# Substitutions in a minibinder against a Paenibacillus protein

Target sequence: MGGNGTWDFASRSPELFSAIVPISGWFEPDKAMLLKNVPIWAFHCVDDDVVHVSGTENMVKALTNIGGNIKVTYYSGLKHDHKVFHETYNNAELYTWLLTHKK

Starting binder sequence: LKKNSKNKRYLVRIPPELSEESVEEIENGVVVEDGGERWLEFETLEDVIKALKIISERSSGALRNTLRIFTEGKEPEIIPILIHAP

In silico complex, binder last:
Amino acid sequence: MGGNGTWDFASRSPELFSAIVPISGWFEPDKAMLLKNVPIWAFHCVDDDVVHVSGTENMVKALTNIGGNIKVTYYSGLKHDHKVFHETYNNAELYTWLLTHKK
Amino acid sequence: LKKNSKNKRYLVRIPPELSEESVEEIENGVVVEDGGERWLEFETLEDVIKALKIISERSSGALRNTLRIFTEGKEPEIIPILIHAP
Repeated sequence: MGGNGTWDFASRSPELFSAIVPISGWFEPDKAMLLKNVPIWAFHCVDDDVVHVSGTENMVKALTNIGGNIKVTYYSGLKHDHKVFHETYNNAELYTWLLTHKK
Repeated sequence: LKKNSKNKRYLVRIPPELSEESVEEIENGVVVEDGGERWLEFETLEDVIKALKIISERSSGALRNTLRIFTEGKEPEIIPILIHAP
């Protein structure tokens, strides 16, 4: 049941999105096939004390194993803080990357 | 006529839960309505990025957003994205 999670929403409607950006999240790795064709750039802090970084690591491994389009950036020292979101939103490469994935 | 004039318009969806104060803080955007939703229209990608930053910082949960790019003489580009917000 994923509620409002970026992973879960996209897995239910993968064709709605040209790209997704999960931040400090988790999902069920055995559902990675639902996201095989969705471009993904995931972000997570390695010292996250609310959602362990394994939430992202497991999805990266699963998607990589099935040939998914997965990119990941790990931070350190930010925990599960709004600074993770701030760093992600200020990453100029994110917007260039998003523009390469058009519907 | 040899003039090559390209104008880009960028539309960023305004989440319905975003406060009016937050919308007013977003510089250089013009609020327009389309399809029963509100959008902010910009002329530059730089202003779009600033807007997405404010929208994301003032939202919570999974932030659904759509960037639409209209370039004169080209098909519209639609970039529906899903970004996790705190």

The target is a phospholipase/carboxylesterase/thioesterase domain-containing protein from Paenibacillus, possibly a single domain of it. Strand 5 of the 86-residue binder pairs with the target backbone around S18 to V21, while binder helix 2 lies against target Y89, N90, Y95 and L99. All structures and effects on binding here are computed predictions, not measurements.

Each trial alters the running best, initially the starting design.

## Trial 1: I83W

Binder I83, in strand 5, touches target V21. Where does I83W stand relative to the running best?

Behind it, by prediction, so I83 stays. The variant cannot be placed reliably on the target, perhaps because tryptophan is too bulky beside the paired strands.

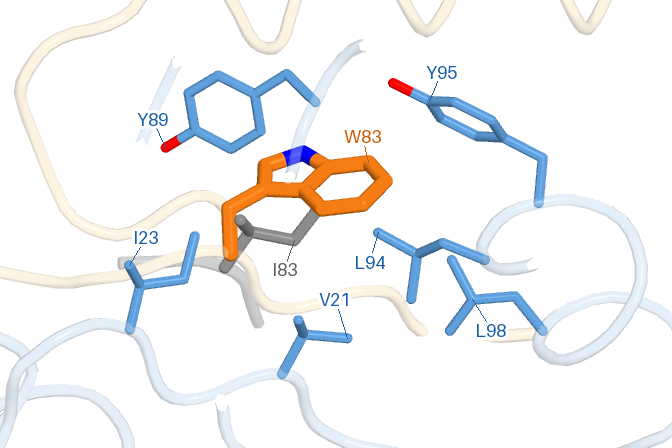
I83W near target V21, Y89 and L98, with the old side chain gray, the new one orange and target residues blue. These views use one predicted model apiece and draw its polar contacts as dashes; the text counts only contacts that most of the models share.

## Trial 2: H84D

Binder H84, in strand 5, hydrogen-bonds through its backbone to target T6, V21 and Y89 and touches I23 and F85. Is H84D likely to make the binder stickier?

Yes, it is predicted to be far stickier, and becomes the running best. Aspartate keeps those bonds and adds others to the target's T6 side chain and T6 and I23 backbone. Its compact carboxylate probably suits this cluster of hydrogen-bond donors.

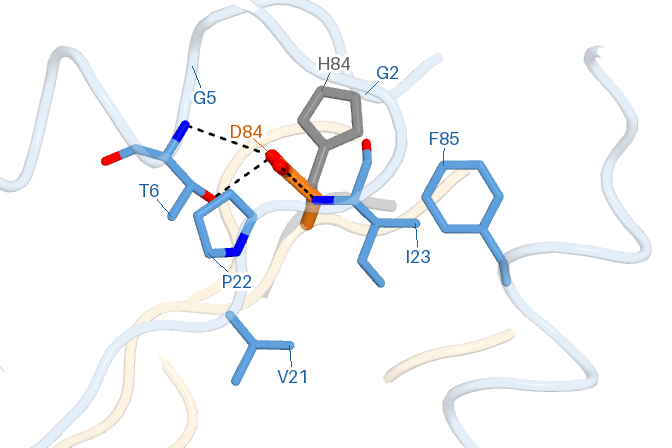
H84D among target T6, V21, P22 and I23.

## Trial 3: S56L and L67I

Binder S56, in helix 2, meets target Y89, and binder L67, in strand 4, grazes target L99. Which way does binding move with S56L and L67I?

Upward in the prediction, and both are carried forward. Each keeps its partner, while binder R64 shifts from target F9 to F17. Leucine plausibly covers the tyrosine ring better than serine, though neither substitution is tested alone.

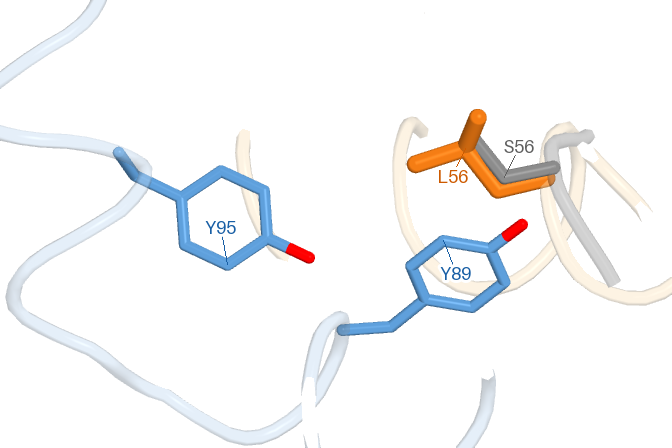
S56L beside target Y89 and Y95.

## Trial 4: L52K

Binder L52, in helix 2, rests against target Y95. Does L52K weaken or strengthen the grip?

It greatly weakens the predicted grip, so L52 stays. No dependable bound arrangement emerges. A charge is probably costly where leucine covers an aromatic ring.

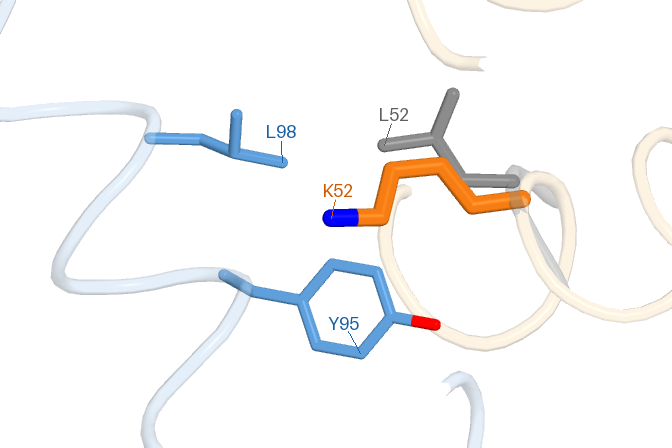
L52K laid onto the earlier design's pose, with target Y95 and L98.

## Trial 5: L82Q and D84N

In binder strand 5, L82 nestles among target T6, F9, A10, F17 and I20, while binder D84 bonds to target T6, V21, I23 and Y89. Where does the L82Q, D84N variant stand?

Far behind the running best in predicted binding, and it is dropped. Glutamine loses target F9 and A10. Asparagine gains a bond to target G3 but loses the side-chain bonds to T6 and I23. Both a polar group in an oily pocket and the missing carboxylate could contribute.

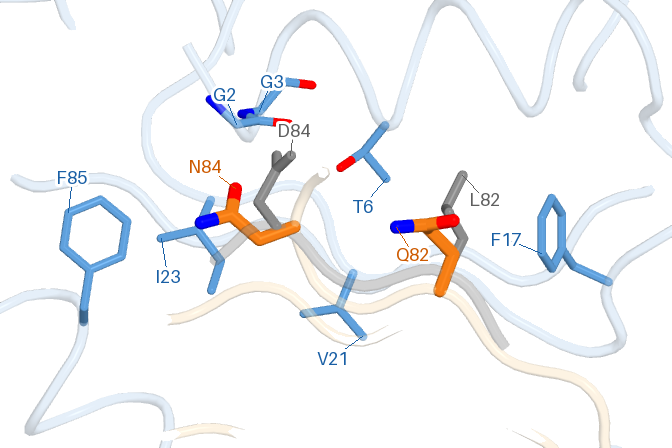
L82Q and D84N with target G3, T6, F17 and I23.

## Trial 6: P86W

The binder's terminal P86 touches target F85 and Y89. Is P86W likely to make the binder stickier?

No, predicted binding is about unchanged, and P86 stays. Tryptophan reaches target H80, D81, H82 and F85, but contacts from a potentially mobile chain end may be worth little.

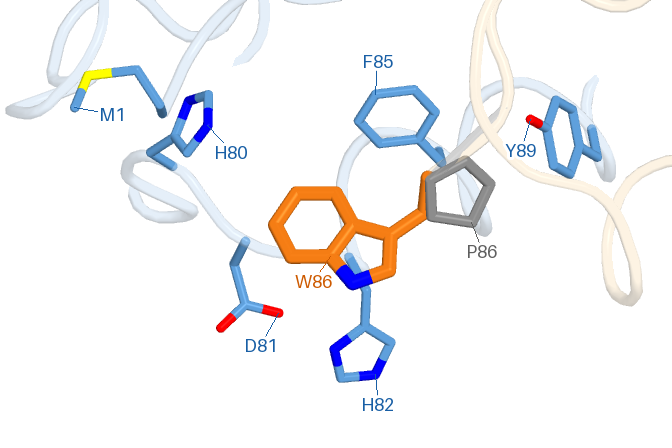
P86W near target H80, D81, H82 and F85.

## Trial 7: L56A and A62P

Binder L56 lies against target Y89, and binder A62, in strand 4, against target G5 and T6. Which way does binding move with L56A and A62P?

Downward, as computed, so neither is kept. Alanine still meets target Y89, while proline retains only G5. The smaller side chain may cover the ring less well, or proline may strain the strand.

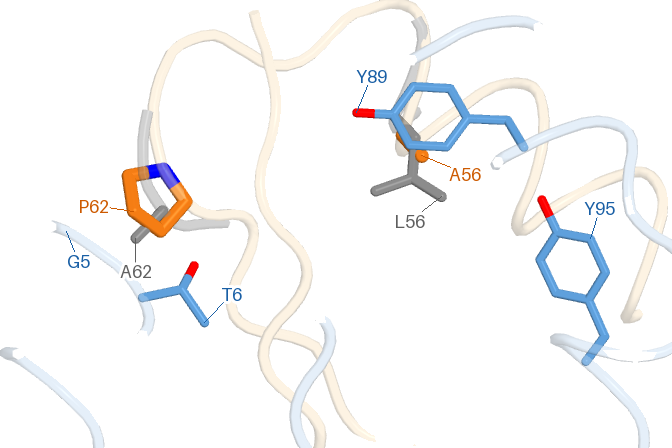
L56A and A62P with target G5, T6, Y89 and Y95.

## Trial 8: I49K and P80D

Binder I49, in helix 2, touches target Y95. Binder P80, in strand 5, bonds to target S18 and touches L16, F17 and K103. Do I49K and P80D weaken or strengthen the grip?

They strengthen the modelled grip and join the running best. Lysine lies along target Y95, T96 and L99 and hydrogen-bonds to T96. Aspartate adds a salt bridge to target K103 and a backbone bond to A19, and it has the amide hydrogen that proline lacks. Either substitution could supply the gain.

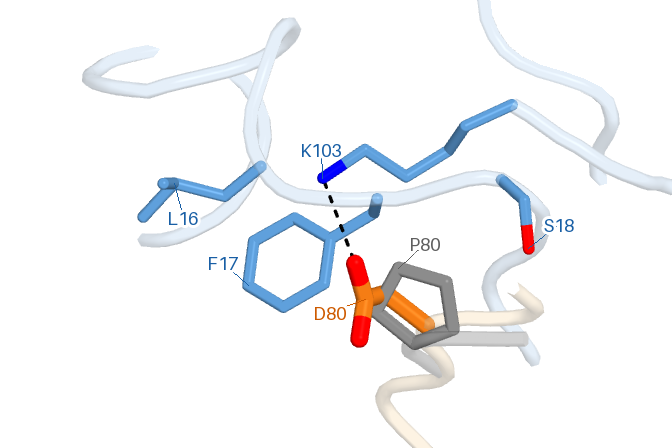
P80D with target L16, F17, S18 and K103.

## Trial 9: L52Y and E57M

In helix 2, binder L52 contacts target Y95, and binder E57 just brushes target Y89 and N90. Where do L52Y and E57M leave the design?

Far behind the running best, by prediction, and both are discarded. Tyrosine still meets target Y95 and methionine reaches F85, H86 and Y89, but binder K49 loses target T96. Added bulk may displace the helix.

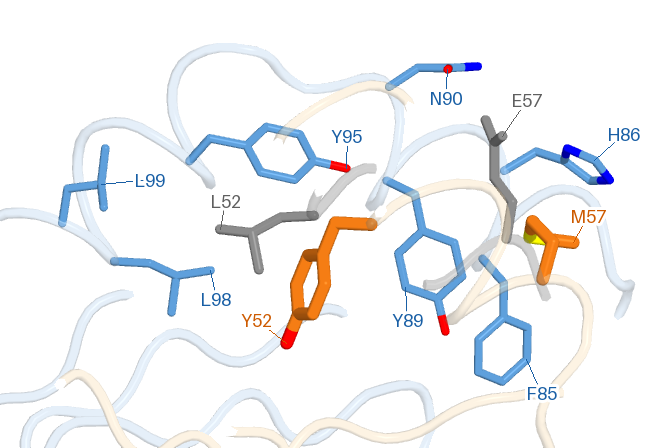
L52Y and E57M with target F85, H86, Y89 and Y95.

## Trial 10: I78L and A85L

Binder I78, in strand 5, shares a backbone bond with target K103, while A85, in the binder's tail, skims target F85 and Y89. Are I78L and A85L likely to make the binder stickier?

No, it is expected to be far less sticky, so neither is kept. Both positions retain their contacts, and binder I83 loses target L98. These small differences do not explain so large a drop.

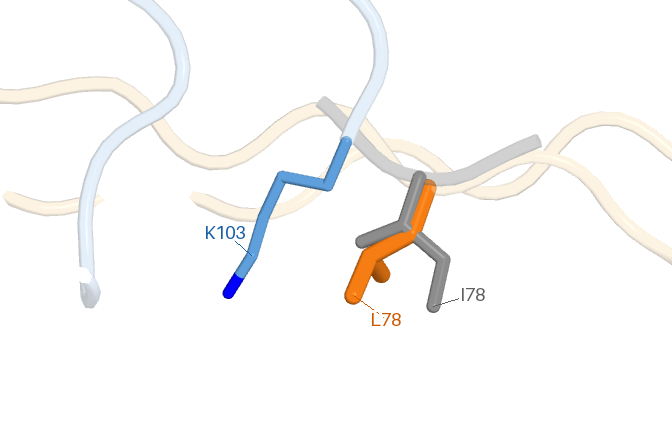
I78L beside target K103.

## Trial 11: K53F and I69W

Binder K53, in helix 2, hydrogen-bonds to target N90 and leans on Y95. Binder I69, in strand 4, scarcely reaches target K102. Which way does binding move with K53F and I69W?

Sharply downward in the prediction, and the pair is dropped. Phenylalanine touches target Y89, N90 and Y95 without the hydrogen bond, and tryptophan meets L99 and K102. The lost bond or crowding by either ring may be responsible.

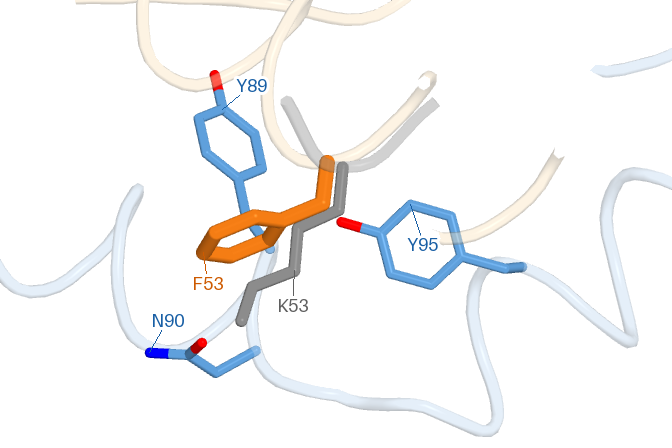
K53F with target Y89, N90 and Y95.

## Trial 12: I83R and D84H

Binder I83 touches target V21 and L98, and binder D84 bonds to target T6, V21, I23 and Y89. Do I83R and D84H weaken or strengthen the grip?

They weaken the computed grip severely and are not kept. The variant finds no convincing position on the target. Histidine reverses the favorable substitution of trial 2, and arginine probably adds the cost of a charge in nonpolar surroundings.

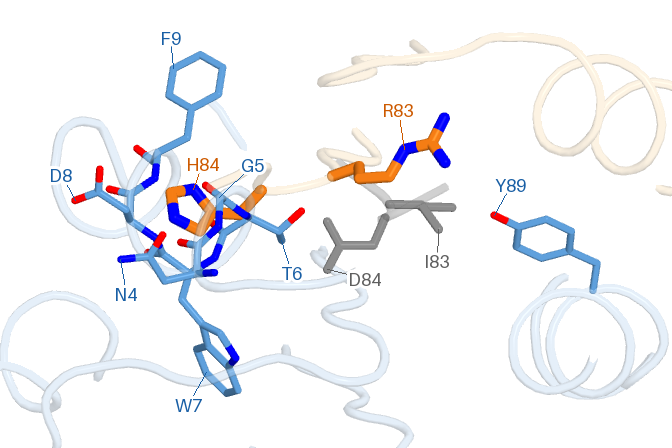
I83R and D84H laid onto the earlier design's pose, with target T6, F9 and Y89.

## Trial 13: I79W

Binder I79, in strand 5, sits against target L99 and K102. Where does I79W stand relative to the running best?

Far behind in predicted binding, so I79 stays. Tryptophan keeps both partners and bonds to the target L99 backbone, but binder D80 loses its bond to target A19, and binder V48 and I83 lose contacts. The large ring may wedge the interface apart.

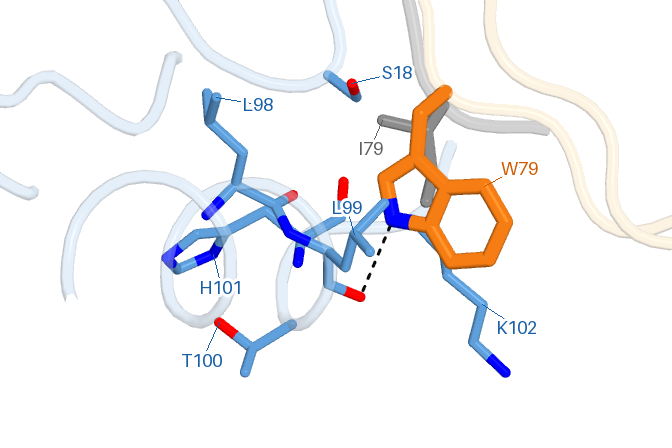
I79W among target L98, L99 and K102.

## Trial 14: L56Q

Binder L56 now touches both target Y89 and Y95. Is L56Q likely to make the binder stickier?

No, it is predicted to be much less sticky, and L56 stays. Glutamine hydrogen-bonds to target Y89 but loses Y95. Nonpolar contact with both rings seems to outweigh the new bond.

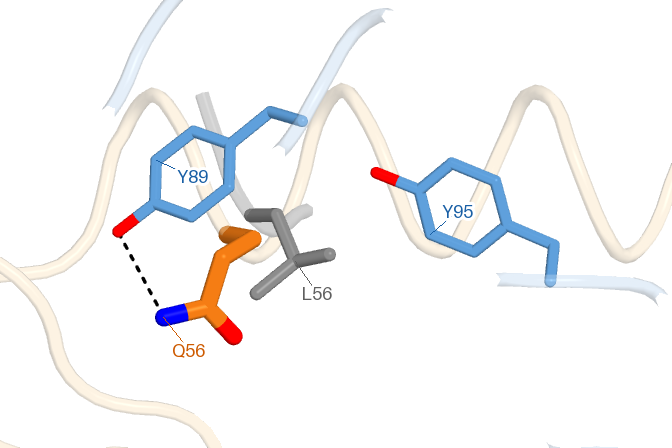
L56Q beside target Y89 and Y95.

## Trial 15: I78A and I79V

Binder I78 pairs with the target K103 backbone, and binder I79 contacts target L99 and K102. Which way does binding move with I78A and I79V?

Predicted binding stays roughly flat, and the running best is unchanged. The smaller residues keep these contacts, probably because a backbone bond needs no particular side chain and valine resembles isoleucine.

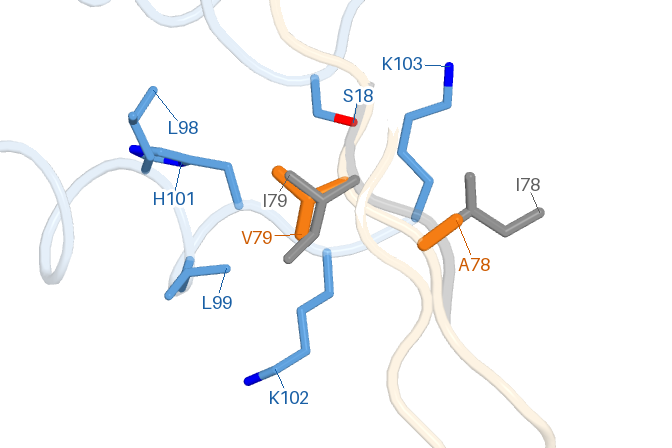
I78A and I79V with target L99, K102 and K103.

## Trial 16: A62Q and I78W

Binder A62 lightly touches target T6, and binder I78 holds target K103 through the backbone. Do A62Q and I78W weaken or strengthen the grip?

Neither: the modelled grip is essentially unchanged, and they are not adopted. Glutamine bonds to target T6, and tryptophan keeps the backbone pairing. The apparent tolerance of binder position 78 makes A85L the likelier cause of the drop in trial 10, though it is not isolated.

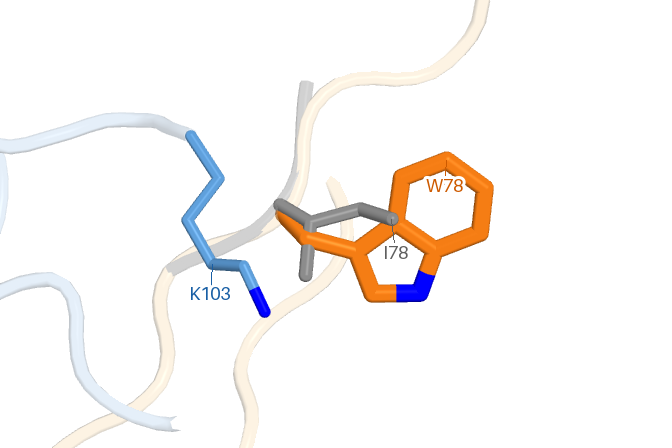
I78W beside target K103.

## Trial 17: L45I and K53V

In helix 2, binder L45 touches target L99, while binder K53 bonds to target N90 and contacts Y95. Where does the L45I, K53V variant stand?

Far behind the running best, as computed, and it is set aside. Isoleucine keeps target L99, but valine loses N90. That loss may matter, as may placing beta-branched residues in a helix.

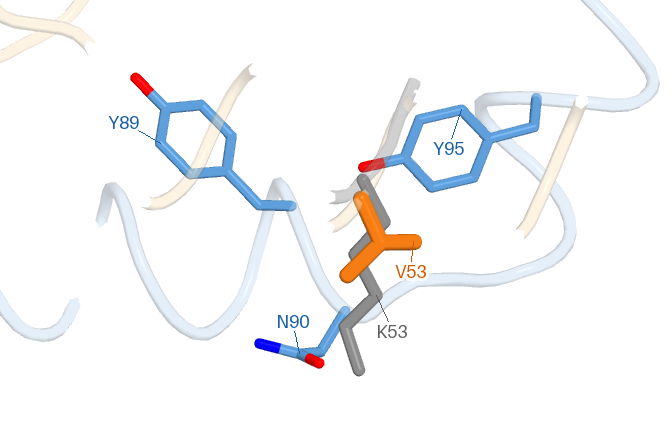
K53V with target Y89, N90 and Y95.

## Trial 18: K53A and L56M

Binder K53 spans target N90 and Y95, and binder L56 spans target Y89 and Y95. Are K53A and L56M likely to make the binder stickier?

No, it is predicted to be far less sticky, and neither is kept. Alanine retains only target Y95, and methionine only Y89. Every replacement of binder K53 loses the bond to target N90 and fares much worse, though always alongside another substitution.

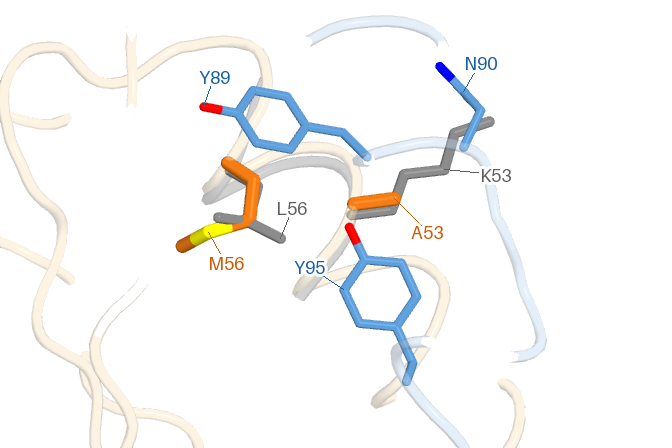
K53A and L56M with target Y89, N90 and Y95.

## What this target wants from a binder

The overall best comes from trial 8. It carries I49K, S56L, L67I, P80D and H84D and is predicted to bind far better than the start.

Final binder sequence: LKKNSKNKRYLVRIPPELSEESVEEIENGVVVEDGGERWLEFETLEDVKKALKIILERSSGALRNTIRIFTEGKEPEIIDILIDAP

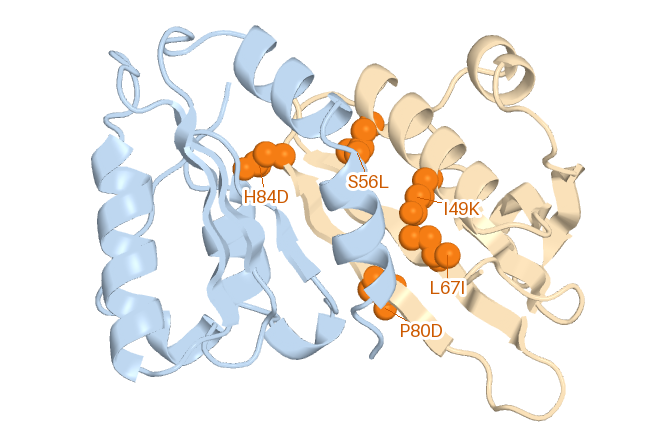
The final complex, with the target pale blue, the binder pale orange and side chains that differ from the start as orange spheres.

The predictions favor a binder strand paired with target S18 to V21, with aspartate at binder position 84 bonding to target T6 and I23. That aspartate is the only gain traced to a single substitution. Along the strand, they favor moderately sized aliphatic residues at binder positions 79, 82 and 83. On the binder helix, they favor leucines at 52 and 56 against the target's tyrosines, and probably K53 reaching target N90. Binder K49 and D80, facing target T96 and K103, are favored as a pair.

Binder positions 78 and 86 appear more forgiving. The predictions disfavor tryptophan at binder positions 79 and 83, lysine at 52, glutamine at 56, and probably polar or charged residues at 82 and 83. A new contact offers little if it costs the close fit of the strand and helix.